# Redesigning a minibinder for a fungal core-binding domain

The target is a core-binding (CB) domain-containing protein from Agaricomycetes: MISSSVRSRQPAREPWSLERLLLGRALALDHALDSSTHASYSSALNSYLAFCQLHHFPLDPTPDTLSLYVVFQSHHIEPRSVDAYLSGICSELEAFYPAARANRRSPLVARTLKGCKR

The starting binder has 66 residues: SSKKLQEAKQELEQLVETAIENGEDVIATILELMAIFLRAAPSLSPEEVEILRDKARELIPILQAQ

This is the structural model for those sequences.
């Protein structure tokens, strides 16, 4: 709870790096996880991992892999839902692949998603 | 610091070794690998986090090849 107060709280705390904050956010989003899988709580990430396994692609969410995922998944769910799935996937993978957000916003992925929406 | 890093690395390695030995589900194992990383990372320095991230990303292709 960093920004919920009307004014800054003391005591003094050392600042965290952006990377540390992002990792903390990823952990917080995964509150229910004990030692089992996130996949039981996130169908979007599960579908991406399954897509990569099915096609023998590395998990790294590069623009090429994400754009192909968009085409594949658009045949199974509405393209607008694929847009939301991409956001969740990249948020979850950001801890391991820091470029995930930038890749999600790349021209290749954006144009592919637009094309699938018609 | 160094001890916590080595413990986390061993936990990742043991997870992967056990999963291969027992023929466990690849996707489930990858997700558990990610969970181990996320639980360990807050207690590590930025340099240690990068080392552990690299280890996790090294192990993922090994699991995918199963």
């Amino acid at each position: 709870m960093i920004s919920s107060s009307v004014r800054s709280r003391q005591p003094a705390r050392e600042p965290w790096s952006l990377e540390r904050l992002l990792l903390g956010r990823a952990l917080a989003l995964d509150h229910a996880l004990d030692s089992s899988t996130h996949a039981s709580y996130s169908s979007a990430l599960n579908s991406y991992l399954a897509f990569c396994q099915l096609h023998h692609f590395p998990l790294d969410p590069t623009p090429d892999t994400l754009s192909l995922y968009v085409v594949f998944q658009s045949h199974h769910i509405e393209p607008r839902s694929v847009d939301a799935y991409l956001s969740g996937i990249c948020s979850e993978l950001e801890a391991f692949y820091p470029a995930a957000r930038a890749n999600r916003r790349s021209p290749l992925v954006a144009r592919t998603l637009k094309g699938c929406k018609r | 610091s160094s001890k916590k890093l080595q413990e986390a690395k061993q936990e990742l390695e043991q997870l992967v070794e056990t999963a291969i030995e027992n023929g466990e589900d690849v996707i489930a194992t990858i997700l558990e690998l990610m969970a181990i990383f996320l639980r360990a990372a807050p207690s590590l320095s930025p340099e240690e986090v990068e080392i552990l991230r690299d280890k996790a990303r090294e192990l993922i292709p090994i699991l995918q090849a199963q």

The binder's second and third helices lie against a mostly helical target surface, where greasy Leu23, Leu49, Leu59 and Phe96 sit among polar residues such as Glu19, Arg20 and Gln53. All structures and effects on binding here are computed predictions, with nothing measured. Each candidate modifies the incumbent, the best design so far, and replacements use binder numbering.

Candidate 1 is Ile27Leu/Ala28Gln/Arg57Glu. Ile27 rests on target Leu49, Ala50 and Gln53, Ala28 grazes target Thr37, and Arg57 meets target Tyr97 and hydrogen-bonds to the Phe96 backbone. It comes out far behind in the prediction. The binder shifts, and although the leucine keeps the same partners, glutamate cannot donate that hydrogen bond, one possible cause.

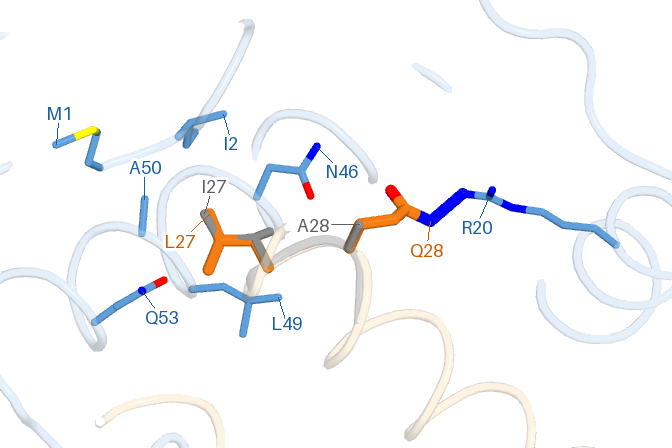
Ile27Leu/Ala28Gln near target Leu49, Ala50 and Gln53, with old side chains gray (overlaid on the new pose), new ones orange and target residues blue. These views use one predicted model apiece and draw its polar contacts as dashes; the text counts only contacts that most of the models share.

Candidate 2 is Leu31Glu/Ala35Gln/Pro42Lys. Leu31 touches target Thr37, Leu45 and Leu49, Ala35 has no steady partner, and Pro42 makes a backbone hydrogen bond to target Arg20. The model finds it more likely to bind, so it becomes the incumbent. Glu31 hydrogen-bonds to target Asn46 while still touching Leu49. The binder repositions, bringing its Phe37, Leu38 and Pro46 against target Leu27, Asp30 and Trp16, respectively. No one replacement can take the credit.

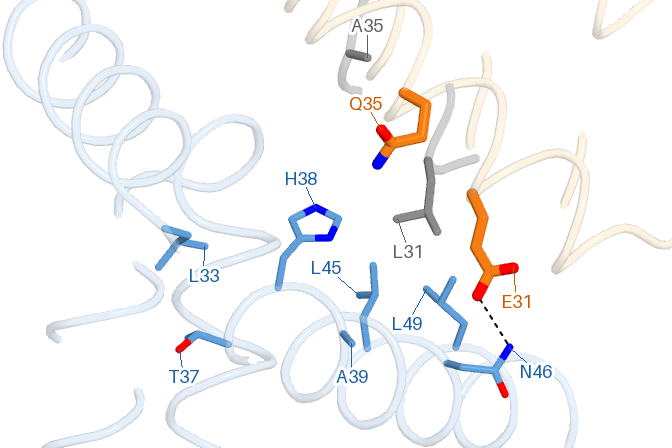
Leu31Glu/Ala35Gln near target His38, Asn46 and Leu49.

Candidate 3 is Arg53Met. Arg53 lies against target Leu23 and Phe96, forms a salt bridge with Glu19 and hydrogen-bonds to the Ala95 backbone. The prediction puts it behind. Methionine keeps the greasy contacts but makes neither polar link, suggesting that arginine's charged tip matters.

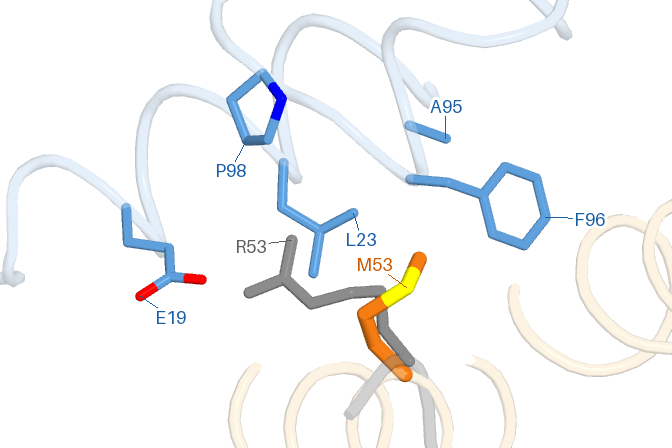
Arg53Met among target Glu19, Leu23, Ala95 and Phe96.

Candidate 4 is Gln35Val/Pro46Glu/Ala56Asn. Gln35 brushes target His38, Pro46 sits on target Trp16 and Arg20, and Ala56 meets target Phe96. By the model, binding is much less likely. The pose moves, leaving Val35 and Glu46 without steady partners. Losing proline's packing may hurt, as may putting polar asparagine against an aromatic ring.

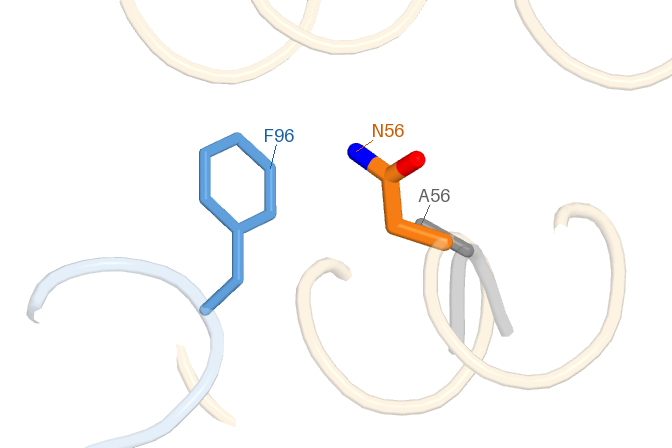
Ala56Asn beside target Phe96.

Candidate 5 is Met34Gly/Phe37His/Ile62Arg. Met34 contacts target Leu93 and Phe96, Phe37 contacts target Leu27 and Phe96, and Ile62 has no regular partner. This one lands far behind in the prediction. The binder shifts, with Gly34 and His37 hardly reaching the target. Stripping two hydrophobic side chains from around target Phe96 is the likeliest explanation.

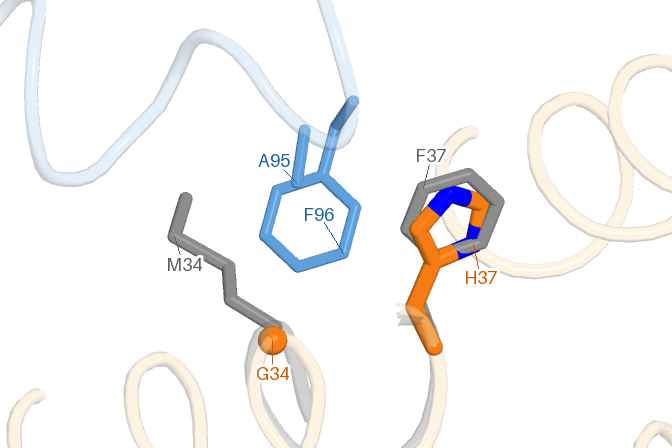
Met34Gly/Phe37His near target Ala95 and Phe96, with the old binder overlaid on the new pose.

Candidate 6 is Met34Val/Leu38Gly/Glu47Asp. Met34 lies on target Leu93 and Phe96, Leu38 meets target Asp30, and Glu47 skims target Arg20. The model rates it far less likely to bind. Asp47 gains a salt bridge to that arginine, but Val34 trades target Leu93 for Leu45 and Gly38 loses contact. Glycine may also weaken the helix.

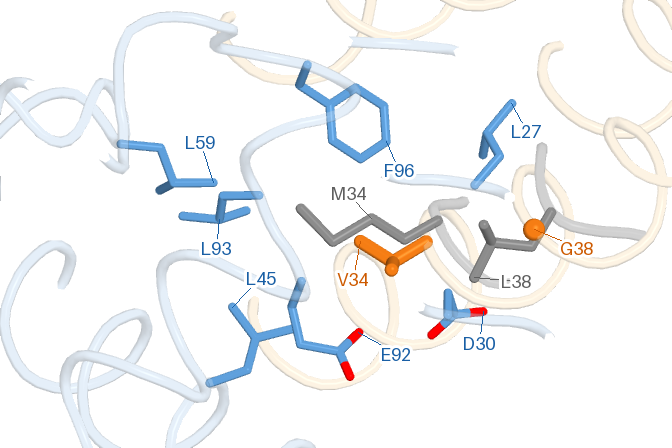
Met34Val/Leu38Gly near target Asp30, Leu45, Leu93 and Phe96.

Candidate 7 is Val26Arg/Leu38Asp/Ala56Leu. Val26 grazes target Gln53, while Leu38 and Ala56 rest on target Asp30 and Phe96, respectively. It trails badly in the prediction. The model cannot place it reliably, so repulsion between the new aspartate and target Asp30 is only a guess.

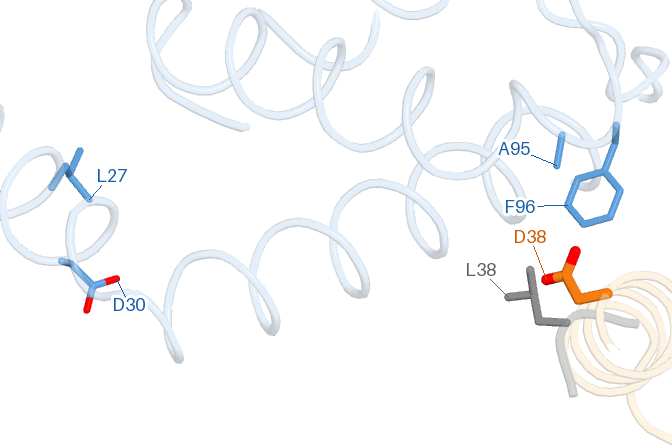
Leu38Asp with target Leu27, Asp30, Ala95 and Phe96.

Candidate 8 is Arg53Asn, at the arginine linking target Glu19 and the Ala95 backbone. Binding becomes much less likely, by the model. Asparagine still touches target Leu23 and Phe96 but loses both links. It is shorter and less greasy than methionine, which may explain the steeper fall.

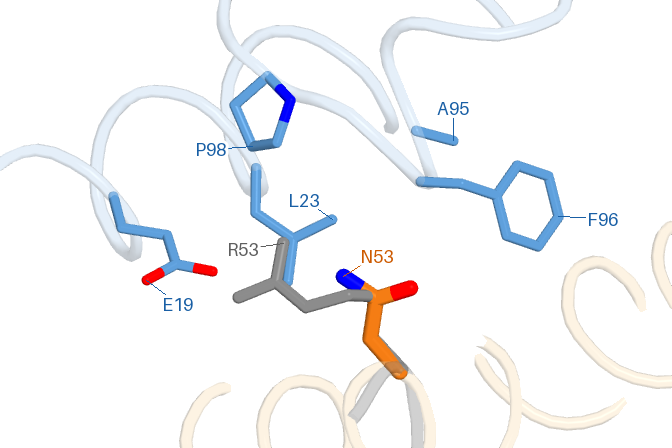
Arg53Asn among target Glu19, Leu23, Ala95 and Phe96.

Candidate 9 is Glu31Ala, where glutamate hydrogen-bonds to target Asn46 and leans on Leu49. The prediction places it far behind. Alanine holds neither contact, so this lone replacement suggests that Glu31 contributes through its reach and polar tip.

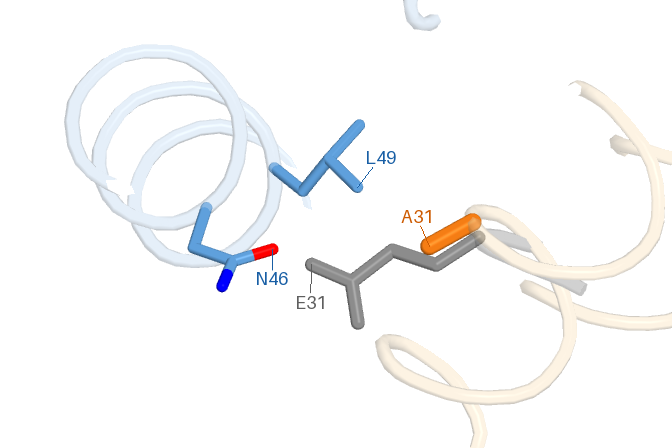
Glu31Ala near target Asn46 and Leu49.

Candidate 10 is Pro46Asp, changing the ring that sits on target Trp16 and Arg20. By the model, it is much less likely to bind. Aspartate forms a salt bridge with the arginine but abandons the tryptophan, and binder Glu31 loses its hydrogen bond. The charge pair apparently cannot make up for proline's fit.

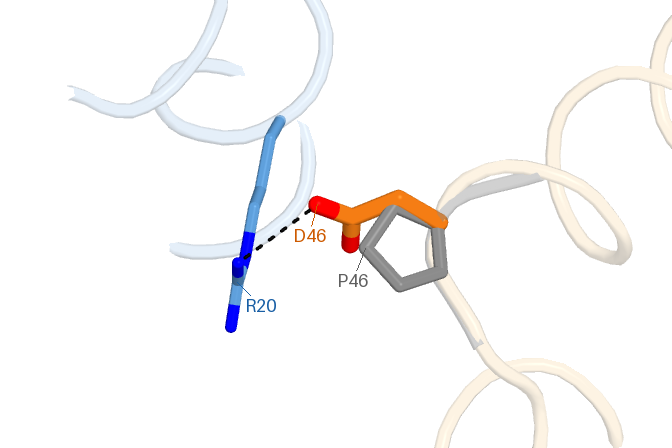
Pro46Asp beside target Arg20, with the old binder overlaid on the new pose.

Candidate 11 is Ala41Phe, at an alanine that just reaches target Leu27. It finishes far behind in the prediction. The ring contacts target Arg20, Leu23, Gly24 and Leu27, but binder Ile27, Phe37 and Leu38 each lose a partner. The added bulk may wedge the surfaces apart.

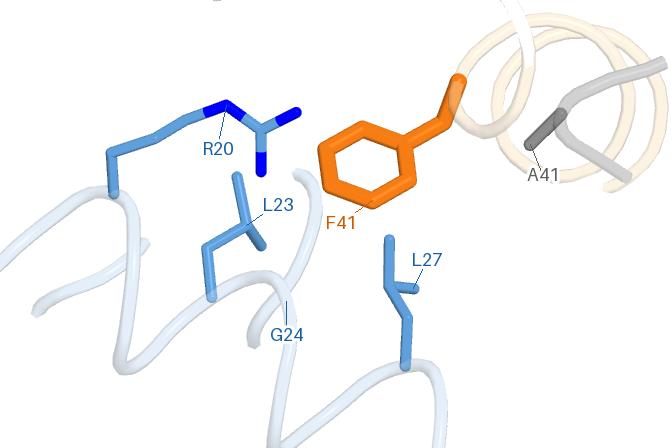
Ala41Phe with target Arg20, Leu23, Gly24 and Leu27.

Candidate 12 is Glu31Asp/Arg57Tyr/Gln64Tyr. Glu31 hydrogen-bonds to target Asn46, Arg57 to the target's Phe96 backbone, and Gln64 to its Gln53 and Phe57 backbone; Arg57 also pairs with target Glu19. The model judges binding far less likely. No dependable pose emerges, leaving the cause open, though three polar anchors change at once.

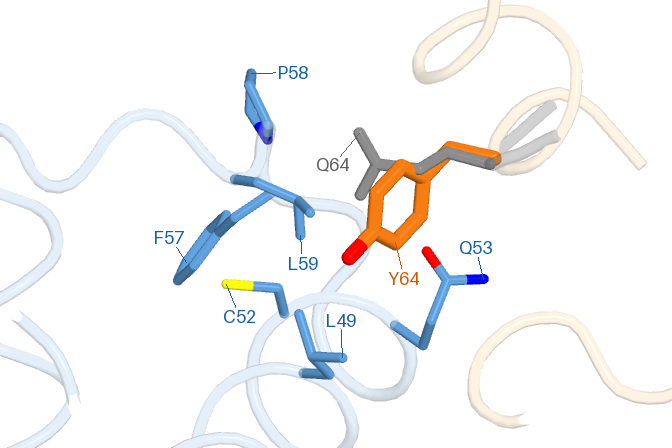
Gln64Tyr near target Gln53, Phe57 and Leu59, with the variant overlaid on the earlier pose.

Candidate 13 is Val26Thr/Glu31Ala/Ser43Gly. Val26 brushes target Gln53, Glu31 engages target Asn46 and Leu49, and Ser43 has no steady contact. The prediction leaves it far behind. Ala31 again loses both partners, which could suffice given candidate 9.

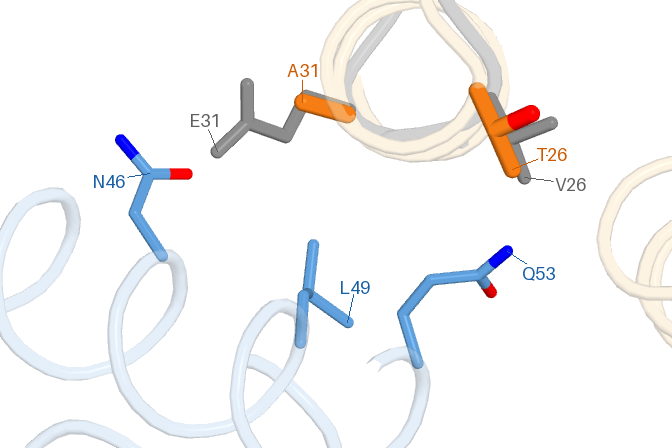
Val26Thr/Glu31Ala near target Asn46, Leu49 and Gln53.

Candidate 14 is Glu50Asp. Glu50 lies along target Arg20 and forms a salt bridge with it. The model makes this version much less likely to bind. Aspartate keeps the charge but only skims target Ser17 and Arg20, so it is probably too short for the bridge.

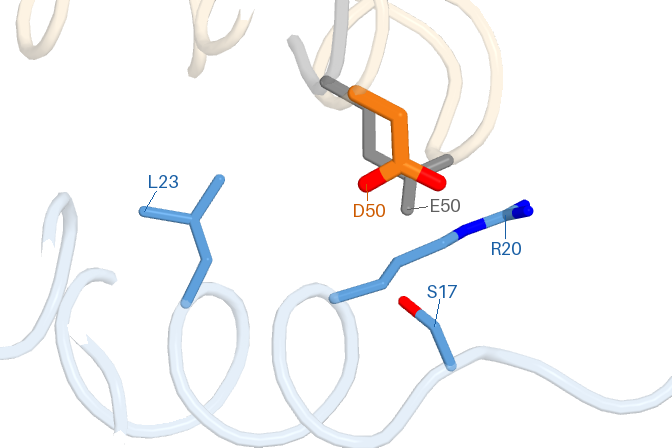
Glu50Asp near target Ser17, Arg20 and Leu23.

Candidate 15 is Gln35Ser/Leu38Val/Glu50Arg. The outgoing residues respectively graze target His38, rest on target Asp30 and pair with target Arg20. It comes out far behind in the prediction. Val38 switches to target Leu27, while Ser35 and Arg50 find no stable partner. The lost salt bridge is a likely contributor.

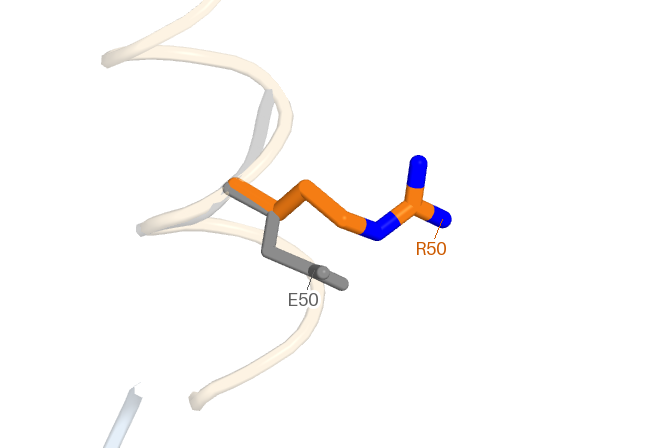
Glu50Arg, with the old binder overlaid on the new pose and no target residue close enough to draw.

Candidate 16 is Val49Ile, at a valine resting on target Leu23. It comes out about level in the prediction, and the incumbent stays. Isoleucine keeps that contact and adds target Leu27, so the extra carbon seems tolerated without clear benefit.

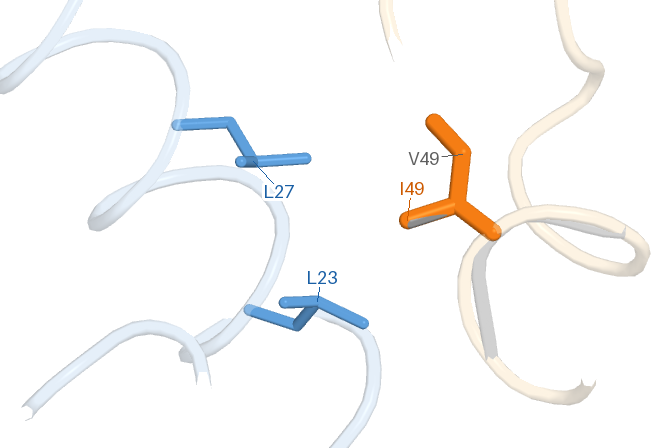
Val49Ile beside target Leu23 and Leu27.

Candidate 17 is Glu50Lys, reversing the charge paired with target Arg20. Binding is far less likely, by the model. Lysine leaves the arginine and only brushes target Glu19. Together with the aspartate result, this suggests that position 50 needs both negative charge and length.

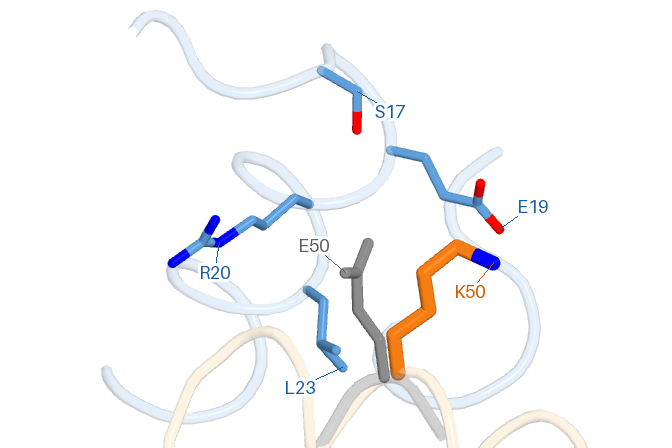
Glu50Lys near target Glu19 and Arg20.

Candidate 18 is Leu38Tyr, at the leucine lying against target Asp30. It comes out ahead in the prediction and becomes the incumbent. Tyrosine contacts target Leu27, Asp30, Ala95 and Phe96 and hydrogen-bonds to the Glu92 backbone, while binder Phe37 picks up target Ala95. A broad ring with a polar tip seems to suit this mixed surface.

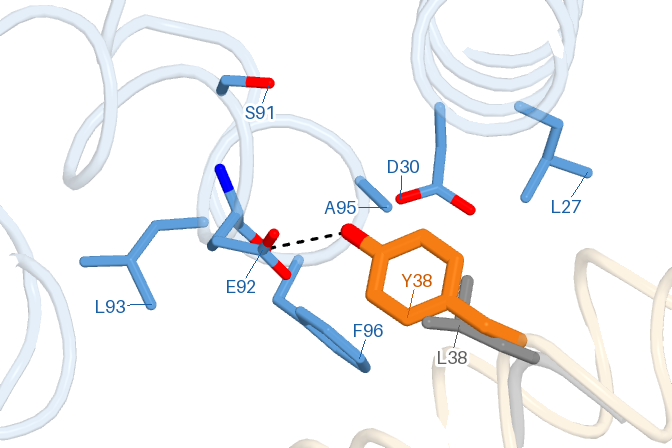
Leu38Tyr among target Leu27, Asp30, Glu92, Ala95 and Phe96.

The best design overall carries Leu31Glu/Ala35Gln/Leu38Tyr/Pro42Lys. It has a confidently modelled interface and comes out far ahead of the start in the prediction: SSKKLQEAKQELEQLVETAIENGEDVIATIEELMQIFYRAAKSLSPEEVEILRDKARELIPILQAQ

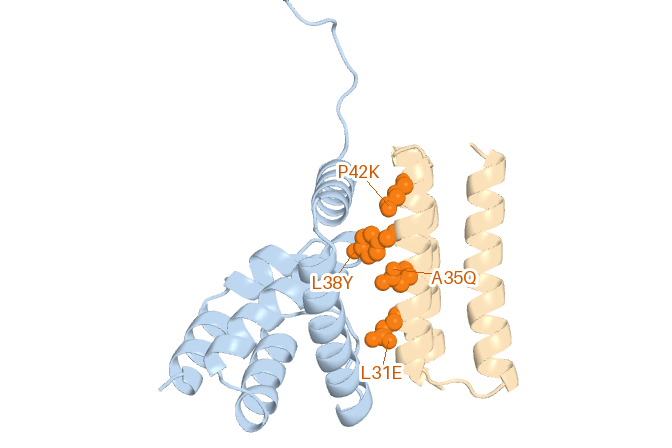
The final complex, with the target pale blue, the binder pale orange and the replaced side chains as orange spheres.

For this target, the predictions favor a hydrophobic center around its Leu23, Leu27 and Phe96. The binder covers these with Met34, Phe37, Ala56, valine or isoleucine at 49, and Tyr38, which adds a backbone hydrogen bond. Binder Ile27, Ile30 and Ile60 cover target Leu49 and Leu59, although the evidence for those three, and for positions 34, 37 and 56, comes only from contacts or combined replacements.

Around that center, the model prefers long polar side chains on the binder: Glu31 for target Asn46, Glu50 for target Arg20, and Arg53 for the target's Ala95 backbone. Binder Arg57 and Gln64 also make hydrogen bonds but are never changed alone. Proline suits binder position 46, against target Trp16, and a small residue suits 41. The predictions argue against shortening the polar anchors, putting positive charge at 50, crowding 41 with a ring, or trading established packing for a new salt bridge.